# Editing a minibinder against a Fundidesulfovibrio protein

The target is a deoxyguanosinetriphosphate triphosphohydrolase-like protein from Fundidesulfovibrio.

Target sequence: MRIPNRNDSLELLQSHQCDNPQRVAHSLAVAQLAMAIGQNLNARGLALDLELIEAAAILHDIRKGHPDHDRSGAELLRALDYHSTAAVVEVHTRLGGRTPAPDEPITEAEVVYIADKSYRRTNRVSIEDRYSIWKNTWKDNPERLESLTRGENRAKAVRERIEKALGQPLQDV

Starting binder: MKTEEDYKEFAKELRELLEEEFTPEVVEYILDKGLWKHFLEKGKTPSEFAPVAIELFFYDDLPELFVDEV

A model of the two together, with the target as the first chain:
């Protein structure tokens, strides 16, 4: 399937988010971390598609500021025939609500997902710090807290999977 | 106990604040999701909720608060 190269991905991002330089900077920070993770995993014997990781990370927020930006961004990318990139972007926020099992192969989607969860804007944060802000905001709403807890547990499970394959803590990447 | 008029007034002021940052489509989406009602119920103001909405929709990727879990 066709995957946009870095320059095409950056041009597409700029055409949709140029008025929001912090979103562009966030997307670039996520792409840098996702590429570092993917490269380190491949150095240990995985066969992740680094071109796919870079494109999806650059483009994951292309429709940010619109309803259901993960689905909407994927629809835009599919209209441009970037189907594999769209599939990663579509699930980048929640992995479709599923937590991968410990023995499943690590995917490009997981790499983009965990890189995105490691940043609040352009600041590198832990998964726990990322979710603690939201859990405090919604501390008086049990349904939202339960939802945030499920999301945090998913992110921690993905972190554990990736760290095991990396042979080092995610924070050291 | 909050009245229907309290909800209307909160939503009106919140819409005005959000229109500074978002398109009308996104503003109506935020209002429809109803997360702001929690702030009203706790005696908070539209000015206290608007930054939360900006973080969620402008800067952050945490849609779990706005959609059903899969």
């Amino acid at each position: 399937m066709r995957i946009p190269n870095r320059n095409d991905s950056l041009e597409l991002l700029q055409s949709h988010q140029c008025d929001n330089p912090q979103r562009v900077a966030h997307s670039l920070a996520v792409a840098q971390l996702a590429m570092a993770i993917g490269q380190n995993l491949n150095a240990r014997g995985l066969a992740l598609d680094l071109e796919l990781i870079e494109a999806a990370a650059i483009l994951h927020d292309i429709r940010k500021g619109h309803p259901d930006h993960d689905r909407s961004g994927a629809e835009l990318l599919r209209a441009l025939d970037y189907h594999s990139t769209a599939a990663v972007v579509e699930v980048h926020t929640r992995l479709g609500g599923r937590t991968p099992a410990p023995d499943e192969p690590i995917t490009e989607a997981e790499v983009v997902y965990i890189a995105d969860k490691s940043y609040r804007r352009t600041n590198r944060v832990s998964i726990e710090d990322r979710y603690s802000i939201w859990k405090n905001t919604w501390k008086d709403n049990p349904e939202r807290l339960e939802s945030l807890t499920r999301g945090e547990n998913r992110a921690k499970a993905v972190r554990e999977r990736i760290e095991k394959a990396l042979g080092q803590p995610l924070q050291d990447v | 106990m909050k009245t229907e008029e309290d909800y209307k007034e909160f939503a009106k002021e919140l819409r005005e604040l959000l229109e500074e940052e978002f398109t009308p489509e996104v503003v109506e989406y935020i209002l429809d999701k109803g997360l702001w009602k929690h702030f009203l119920e706790k005696g908070k103001t539209p000015s206290e909720f608007a930054p939360v909405a900006i973080e969620l929709f402008f800067y952050d990727d945490l849609p779990e608060l706005f959609v059903d879990e899969v």

Every structure and binding outcome here is a computer prediction, not a measurement.

## Helix 3 and the tail loop

Q: Binder Leu35, in helix 3, rests against target Trp138 and Arg144. Leu35Gln: keep or toss, binding-wise?

A: Either. Predicted binding is about the same, so the starting design stays. Glutamine still meets target Trp138 but loses Arg144, suggesting that the second contact is dispensable.

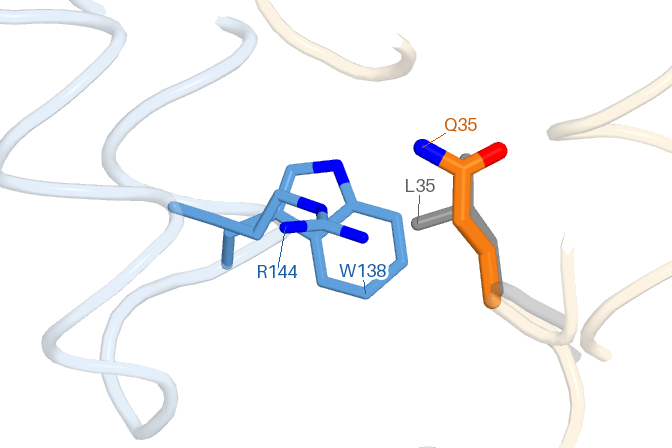
Leu35Gln beside target Trp138 and Arg144, with the old side chain gray, the new one orange and target residues blue. Throughout, dashed lines are the polar contacts of just the one model drawn; the text counts only contacts that most of the models share.

Q: Like Leu35, the binder's tail residue Leu65 touches target Trp138 and Arg144, plus Leu148, while binder Glu69 pairs with target Arg154. Does Leu35Tyr + Leu65Pro + Glu69Val make the binder stickier?

A: No, it is predicted to be less sticky. No reliable pose emerges; proline may constrain the tail, and valine cannot form a salt bridge.

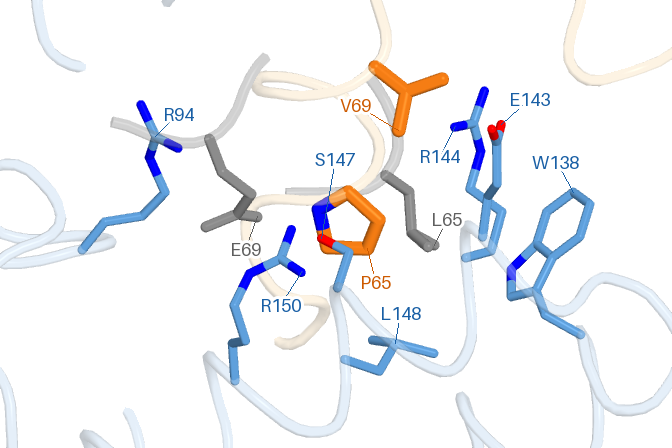
Glu69Val and Leu65Pro near target Trp138, Arg144 and Leu148.

Q: Binder Phe39, in helix 3, leans on target Trp138. Which way does affinity move with Phe39Arg?

A: Downward, in the prediction. The binder's placement becomes uncertain, perhaps because a flexible, charged side chain replaces a hydrophobic ring.

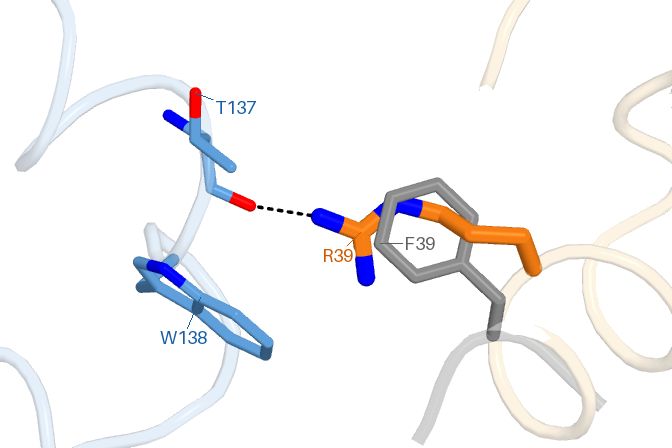
Phe39Arg beside target Thr137 and Trp138.

Q: Binder Tyr29 hydrogen-bonds to target Asp68, binder Phe57 grazes target Gly65, and binder Phe39 and Leu65 share target Trp138. Does Tyr29Glu + Phe39Tyr + Phe57Tyr + Leu65Ile weaken or strengthen the grip?

A: It weakens the modelled grip. With four edits and no dependable structure, the cause is unclear.

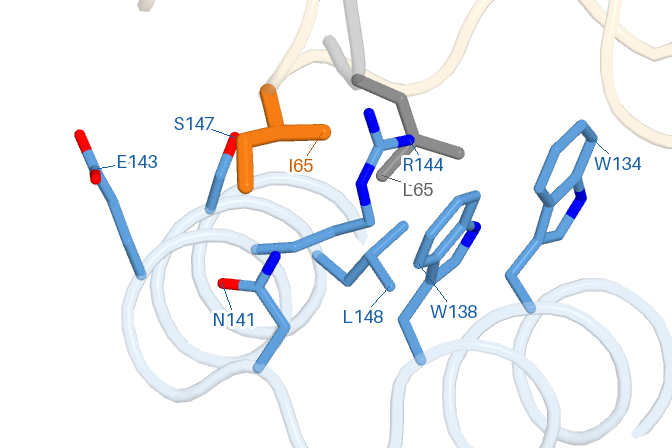
Leu65Ile near target Trp134, Trp138, Arg144 and Leu148.

Q: How does Phe39Tyr alone, at that contact with target Trp138, alter recognition?

A: Predicted recognition worsens, again without a clear pose. Since both arginine and an added hydroxyl hurt, this spot probably prefers a nonpolar side chain.

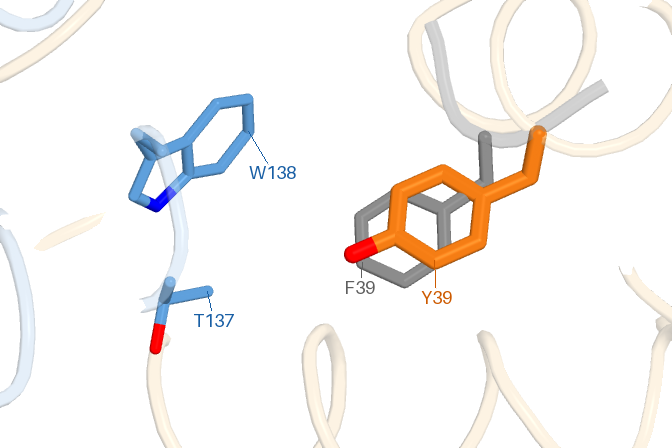
Phe39Tyr beside target Thr137 and Trp138.

## Helix 4 and the tail loop

Q: Binder Glu25 touches target Pro67, binder Phe58 meets target Asn20 and Arg23, and binder Pro63 meets target Thr93 and Arg94. With binder Leu65 still on target Trp138, is Glu25Asp + Phe58Asp + Pro63Ala + Leu65Phe one to keep or toss?

A: Keep; predicted binding improves greatly, making this the best design so far. Phe65 retains leucine's packing, adds target Trp134, and hydrogen-bonds through its backbone to target Arg144 and Ser147. Binder Asp58 forms a salt bridge with target Arg23, while binder Asp25 and Ala63 make little contact. The larger ring may fill the tryptophan patch better, though this step isolates no edit.

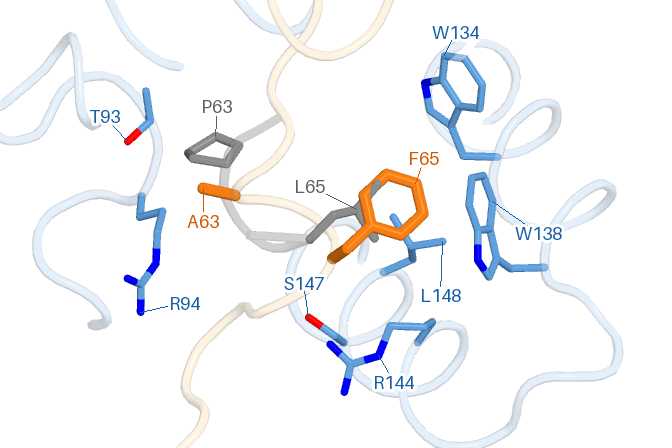
Leu65Phe and Pro63Ala with target Arg94, Trp134, Trp138 and Leu148.

Q: Binder Leu56 sits on target Trp134, while binder Asp58 and Glu69 now pair with target Arg23 and Arg144. Does Leu56Tyr + Asp58Phe + Glu69Val make the binder stickier?

A: No, far less sticky in the model. Tyr56 trades the tryptophan contact for a backbone hydrogen bond to target Lys64, and both salt bridges vanish. Any of these losses could contribute.

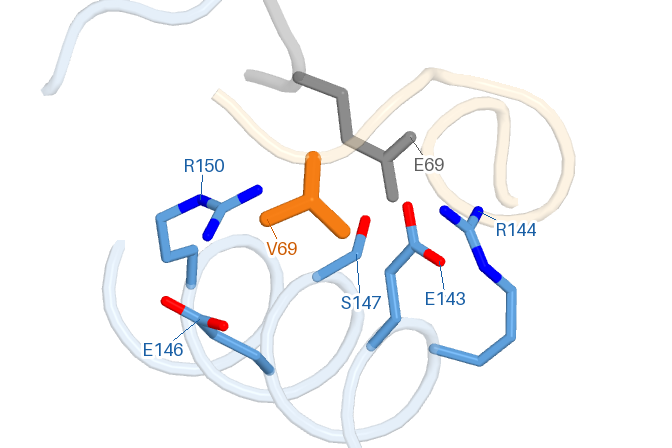
Glu69Val near target Glu143 and Arg144.

Q: Binder Leu35, Val52 and Phe65 all touch target Trp138. Where does affinity go with Leu35Asn + Val52Leu + Phe65His?

A: Sharply downward, by prediction, with no trustworthy pose. Two more polar side chains and a bulkier leucine may disrupt this hydrophobic cluster.

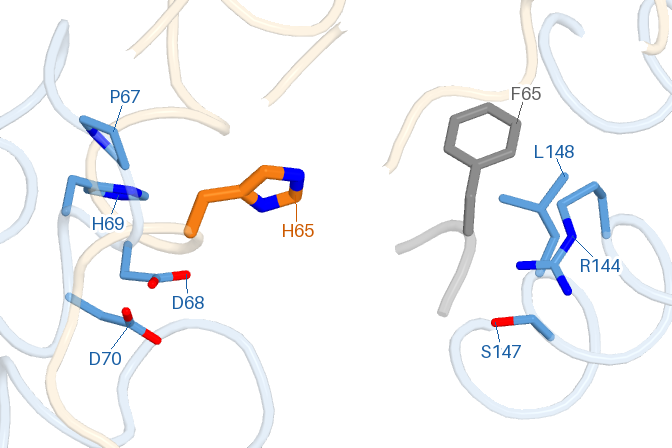
Phe65His with target Arg144, Ser147 and Leu148.

Q: Binder Ala50, in helix 4, has no lasting target contact. Does Ala50Leu weaken or strengthen the grip?

A: It strengthens the predicted grip and joins the best design so far. Leucine makes no steady contact either, so the contacts do not explain the gain.

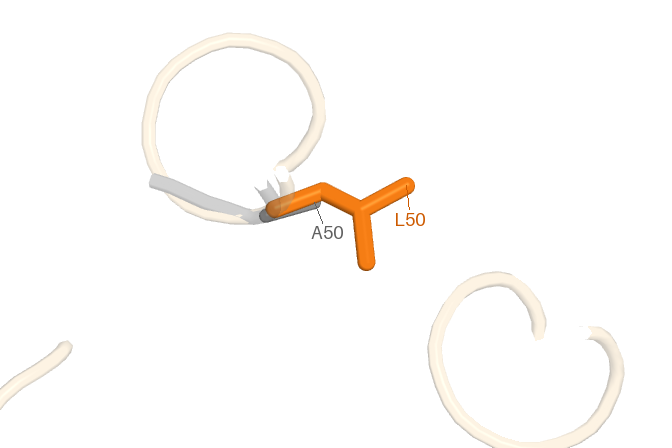
Ala50Leu, with no target residue close enough to draw.

Q: Binder Lys42, Asp58 and Asp60 pair with target Asp140, Arg23 and Arg130, respectively, and binder Phe65 spans both target tryptophans. How does Lys42Gln + Asp58Phe + Asp60Met + Phe65Leu alter recognition?

A: Computed recognition worsens greatly. The uncharged replacements give up those salt bridges, and Leu65 falls short of target Trp134. Lost charge pairing and poorer packing are both plausible causes.

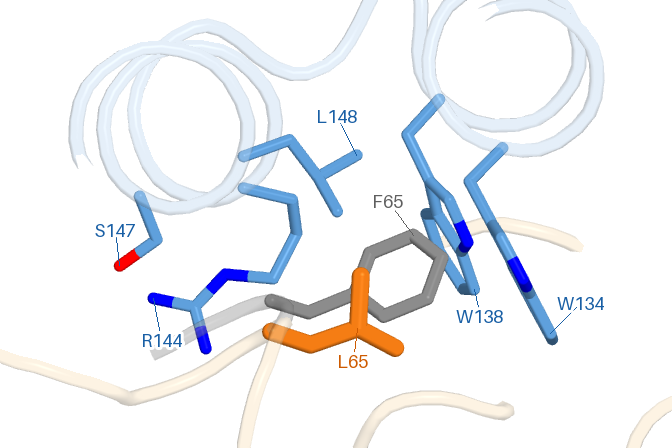
Phe65Leu near target Trp134, Trp138 and Leu148.

Q: Binder Asp58, Asp60 and Phe65 hold those same contacts, while binder Asp61 skims target Lys64 and Thr93. Asp58Tyr + Asp60Thr + Asp61Trp + Phe65Leu: keep or toss?

A: Toss; predicted binding is much worse. The pose is unresolved, but removing three acidic side chains probably suits this arginine- and lysine-rich surface poorly.

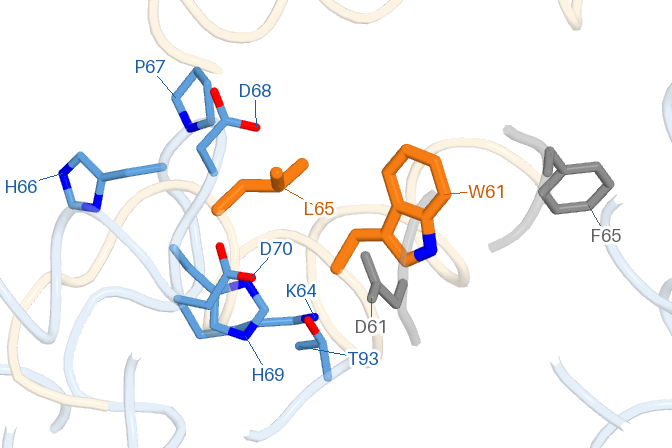
Phe65Leu and Asp61Trp with target Lys64, His66 and Thr93.

Q: Binder Phe57 lies along target Gly65, His66 and Pro67. Binder Leu62 has no stable contact, and binder Val67 touches target Ser147, Arg150 and Gly151. Does Phe57Val + Leu62Phe + Val67Pro make the binder stickier?

A: Yes, it is predicted to be stickier and becomes the best design so far. Val57 makes a backbone-to-backbone hydrogen bond with target Gly65, and binder Tyr59 gains contacts with target Asn20 and Arg23. Binder Phe62 and Pro67 hardly engage the target. Helix 4 may seat better, but the credit cannot be divided among the edits.

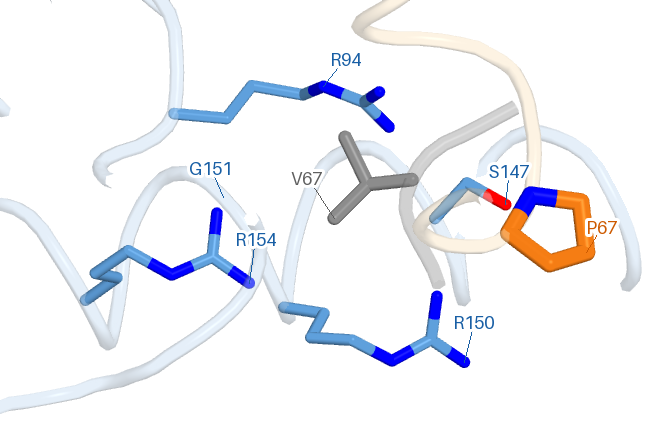
Val67Pro near target Arg94, Ser147 and Arg150.

Q: Binder Asp58 holds target Arg23 through a salt bridge and a backbone hydrogen bond. Which direction does affinity move with Asp58Phe?

A: Nowhere much; predicted affinity stays put, and Asp58 remains. Phenylalanine lies against target Arg23 and Gly65, perhaps replacing charge pairing with packing. This suggests that the large swings in steps 6, 7 and 10 come mainly from other edits.

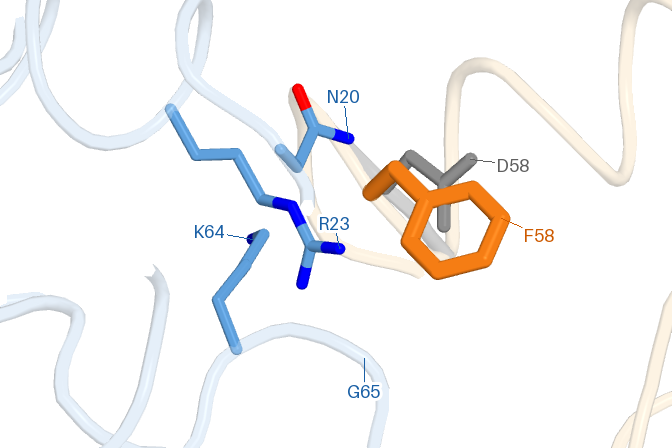
Asp58Phe beside target Arg23 and Gly65.

## Around the target's tryptophans and basic residues

Q: Binder His38 and Phe39 contact target Thr137 and Trp138, while binder Glu64 engages target Lys117 and Tyr131. Does His38Trp + Phe39Val + Glu64Asp loosen or tighten the grip?

A: It greatly loosens the modelled grip. Asp64 keeps glutamate's partners, but Trp38 loses histidine's hydrogen bonds and Val39 scarcely reaches target Trp138. Helix 3 is thus the likelier source of the loss.

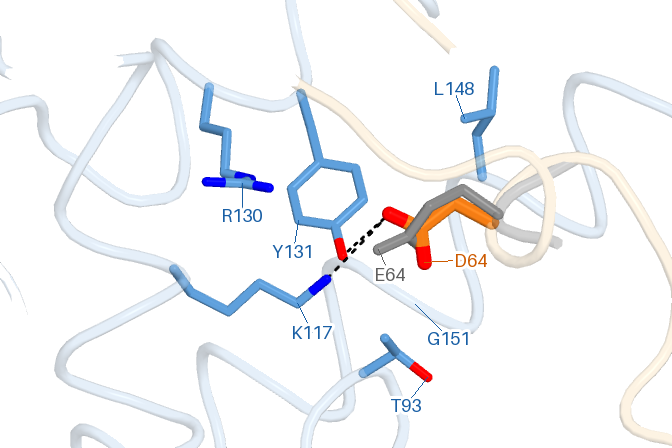
Glu64Asp with target Lys117, Tyr131 and Leu148.

Q: Binder Glu69 now only brushes target Arg94. How does Glu69Tyr alter recognition?

A: Predicted recognition worsens sharply, and no reliable pose remains. So faint a contact does not explain this; the tail's negative charge may matter at longer range.

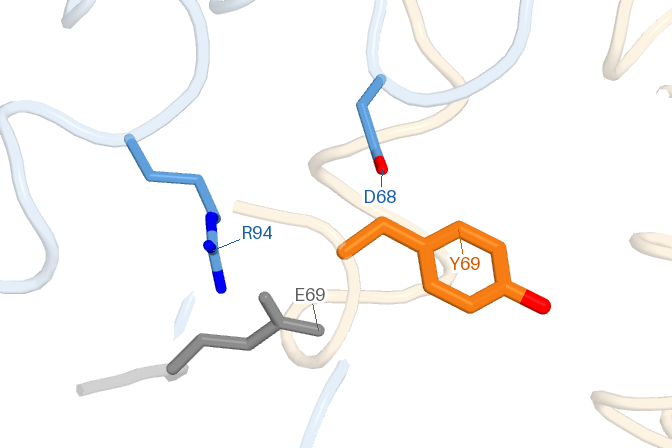
Glu69Tyr with target Asp68 and Arg94.

Q: Binder His38 hydrogen-bonds to target Thr137 and Asn141, binder Val52 touches both target tryptophans, and binder Val57 holds target Gly65. His38Val + Val52Phe + Val57Glu: keep or toss?

A: Toss; computed binding is far worse. The binder shifts pose, Val38 loses the hydrogen bonds, and Glu57 meets target His69 close to the target's Asp68 and Asp70. Repulsion between these acids may add to the cost.

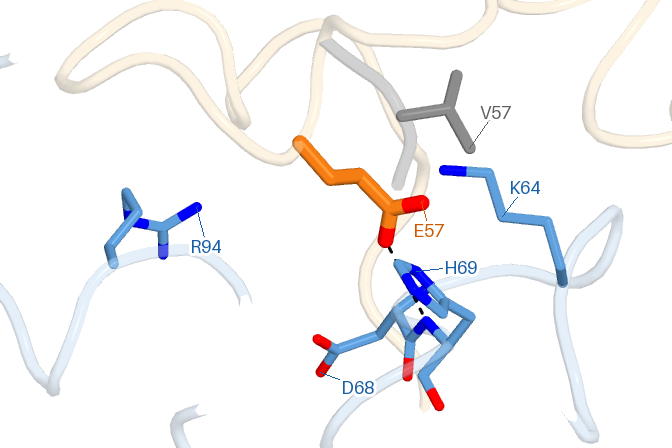
Val57Glu with target Asp68, His69 and Arg94.

Q: Binder Tyr29 touches target Pro67, and binder Tyr59 nestles among target Asn20, Gln22, Arg23 and Arg121. Binder Glu64 pairs with target Lys117, and binder Asp68 with target Arg94 and Arg154. Does Tyr29Arg + Tyr59Trp + Glu64Asn + Asp68Gln make the binder stickier?

A: No, it is expected to be far less sticky. Its placement is uncertain, but neutral amides cannot keep those salt bridges, and tryptophan may crowd the Tyr59 site.

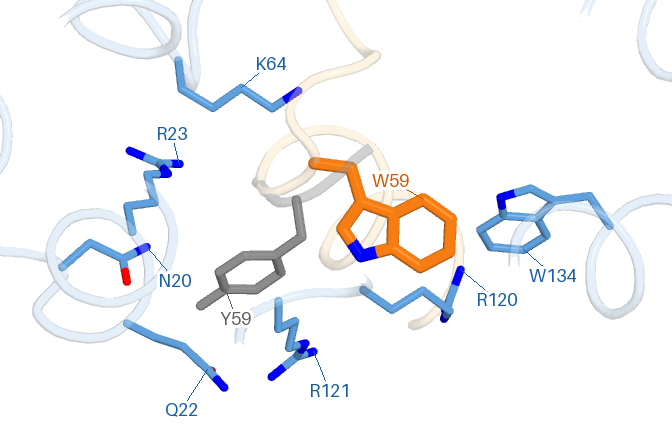
Tyr59Trp with target Asn20, Gln22, Arg23 and Arg121.

## The whole interface

The best design overall combines steps 6, 9 and 12: Glu25Asp + Ala50Leu + Phe57Val + Phe58Asp + Leu62Phe + Pro63Ala + Leu65Phe + Val67Pro. It is predicted to bind far better than the start, with a confidently modelled interface.

Final binder: MKTEEDYKEFAKELRELLEEEFTPDVVEYILDKGLWKHFLEKGKTPSEFLPVAIELVDYDDFAEFFPDEV

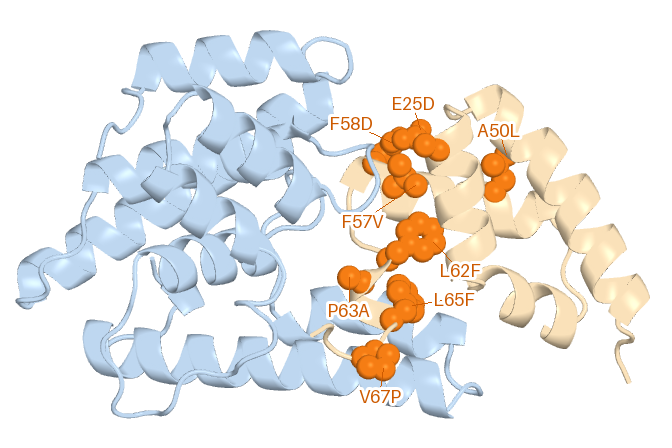
The final complex, with the target pale blue, the binder pale orange and edited side chains as orange spheres.

The predictions favor hydrophobic cover for target Trp134 and Trp138, supplied by binder Phe39, Val52, Leu56 and Phe65. Single edits support Phe39; the case for the others rests on combined edits. Binder His38, Tyr59 and the Val57 backbone add hydrogen bonds, while Leu50 helps without steady contact.

They also favor an acidic tail, with binder Asp60 facing target Arg130, binder Glu64 facing target Lys117, and binder Asp68 facing target Arg94 and Arg154. Binder positions 35 and 58 are more forgiving, accepting glutamine and phenylalanine respectively. The predictions argue against polar side chains at binder position 39, tyrosine in place of Glu69 and, more tentatively, shrinking Phe65, neutralising the other tail acids or putting an acid at position 57.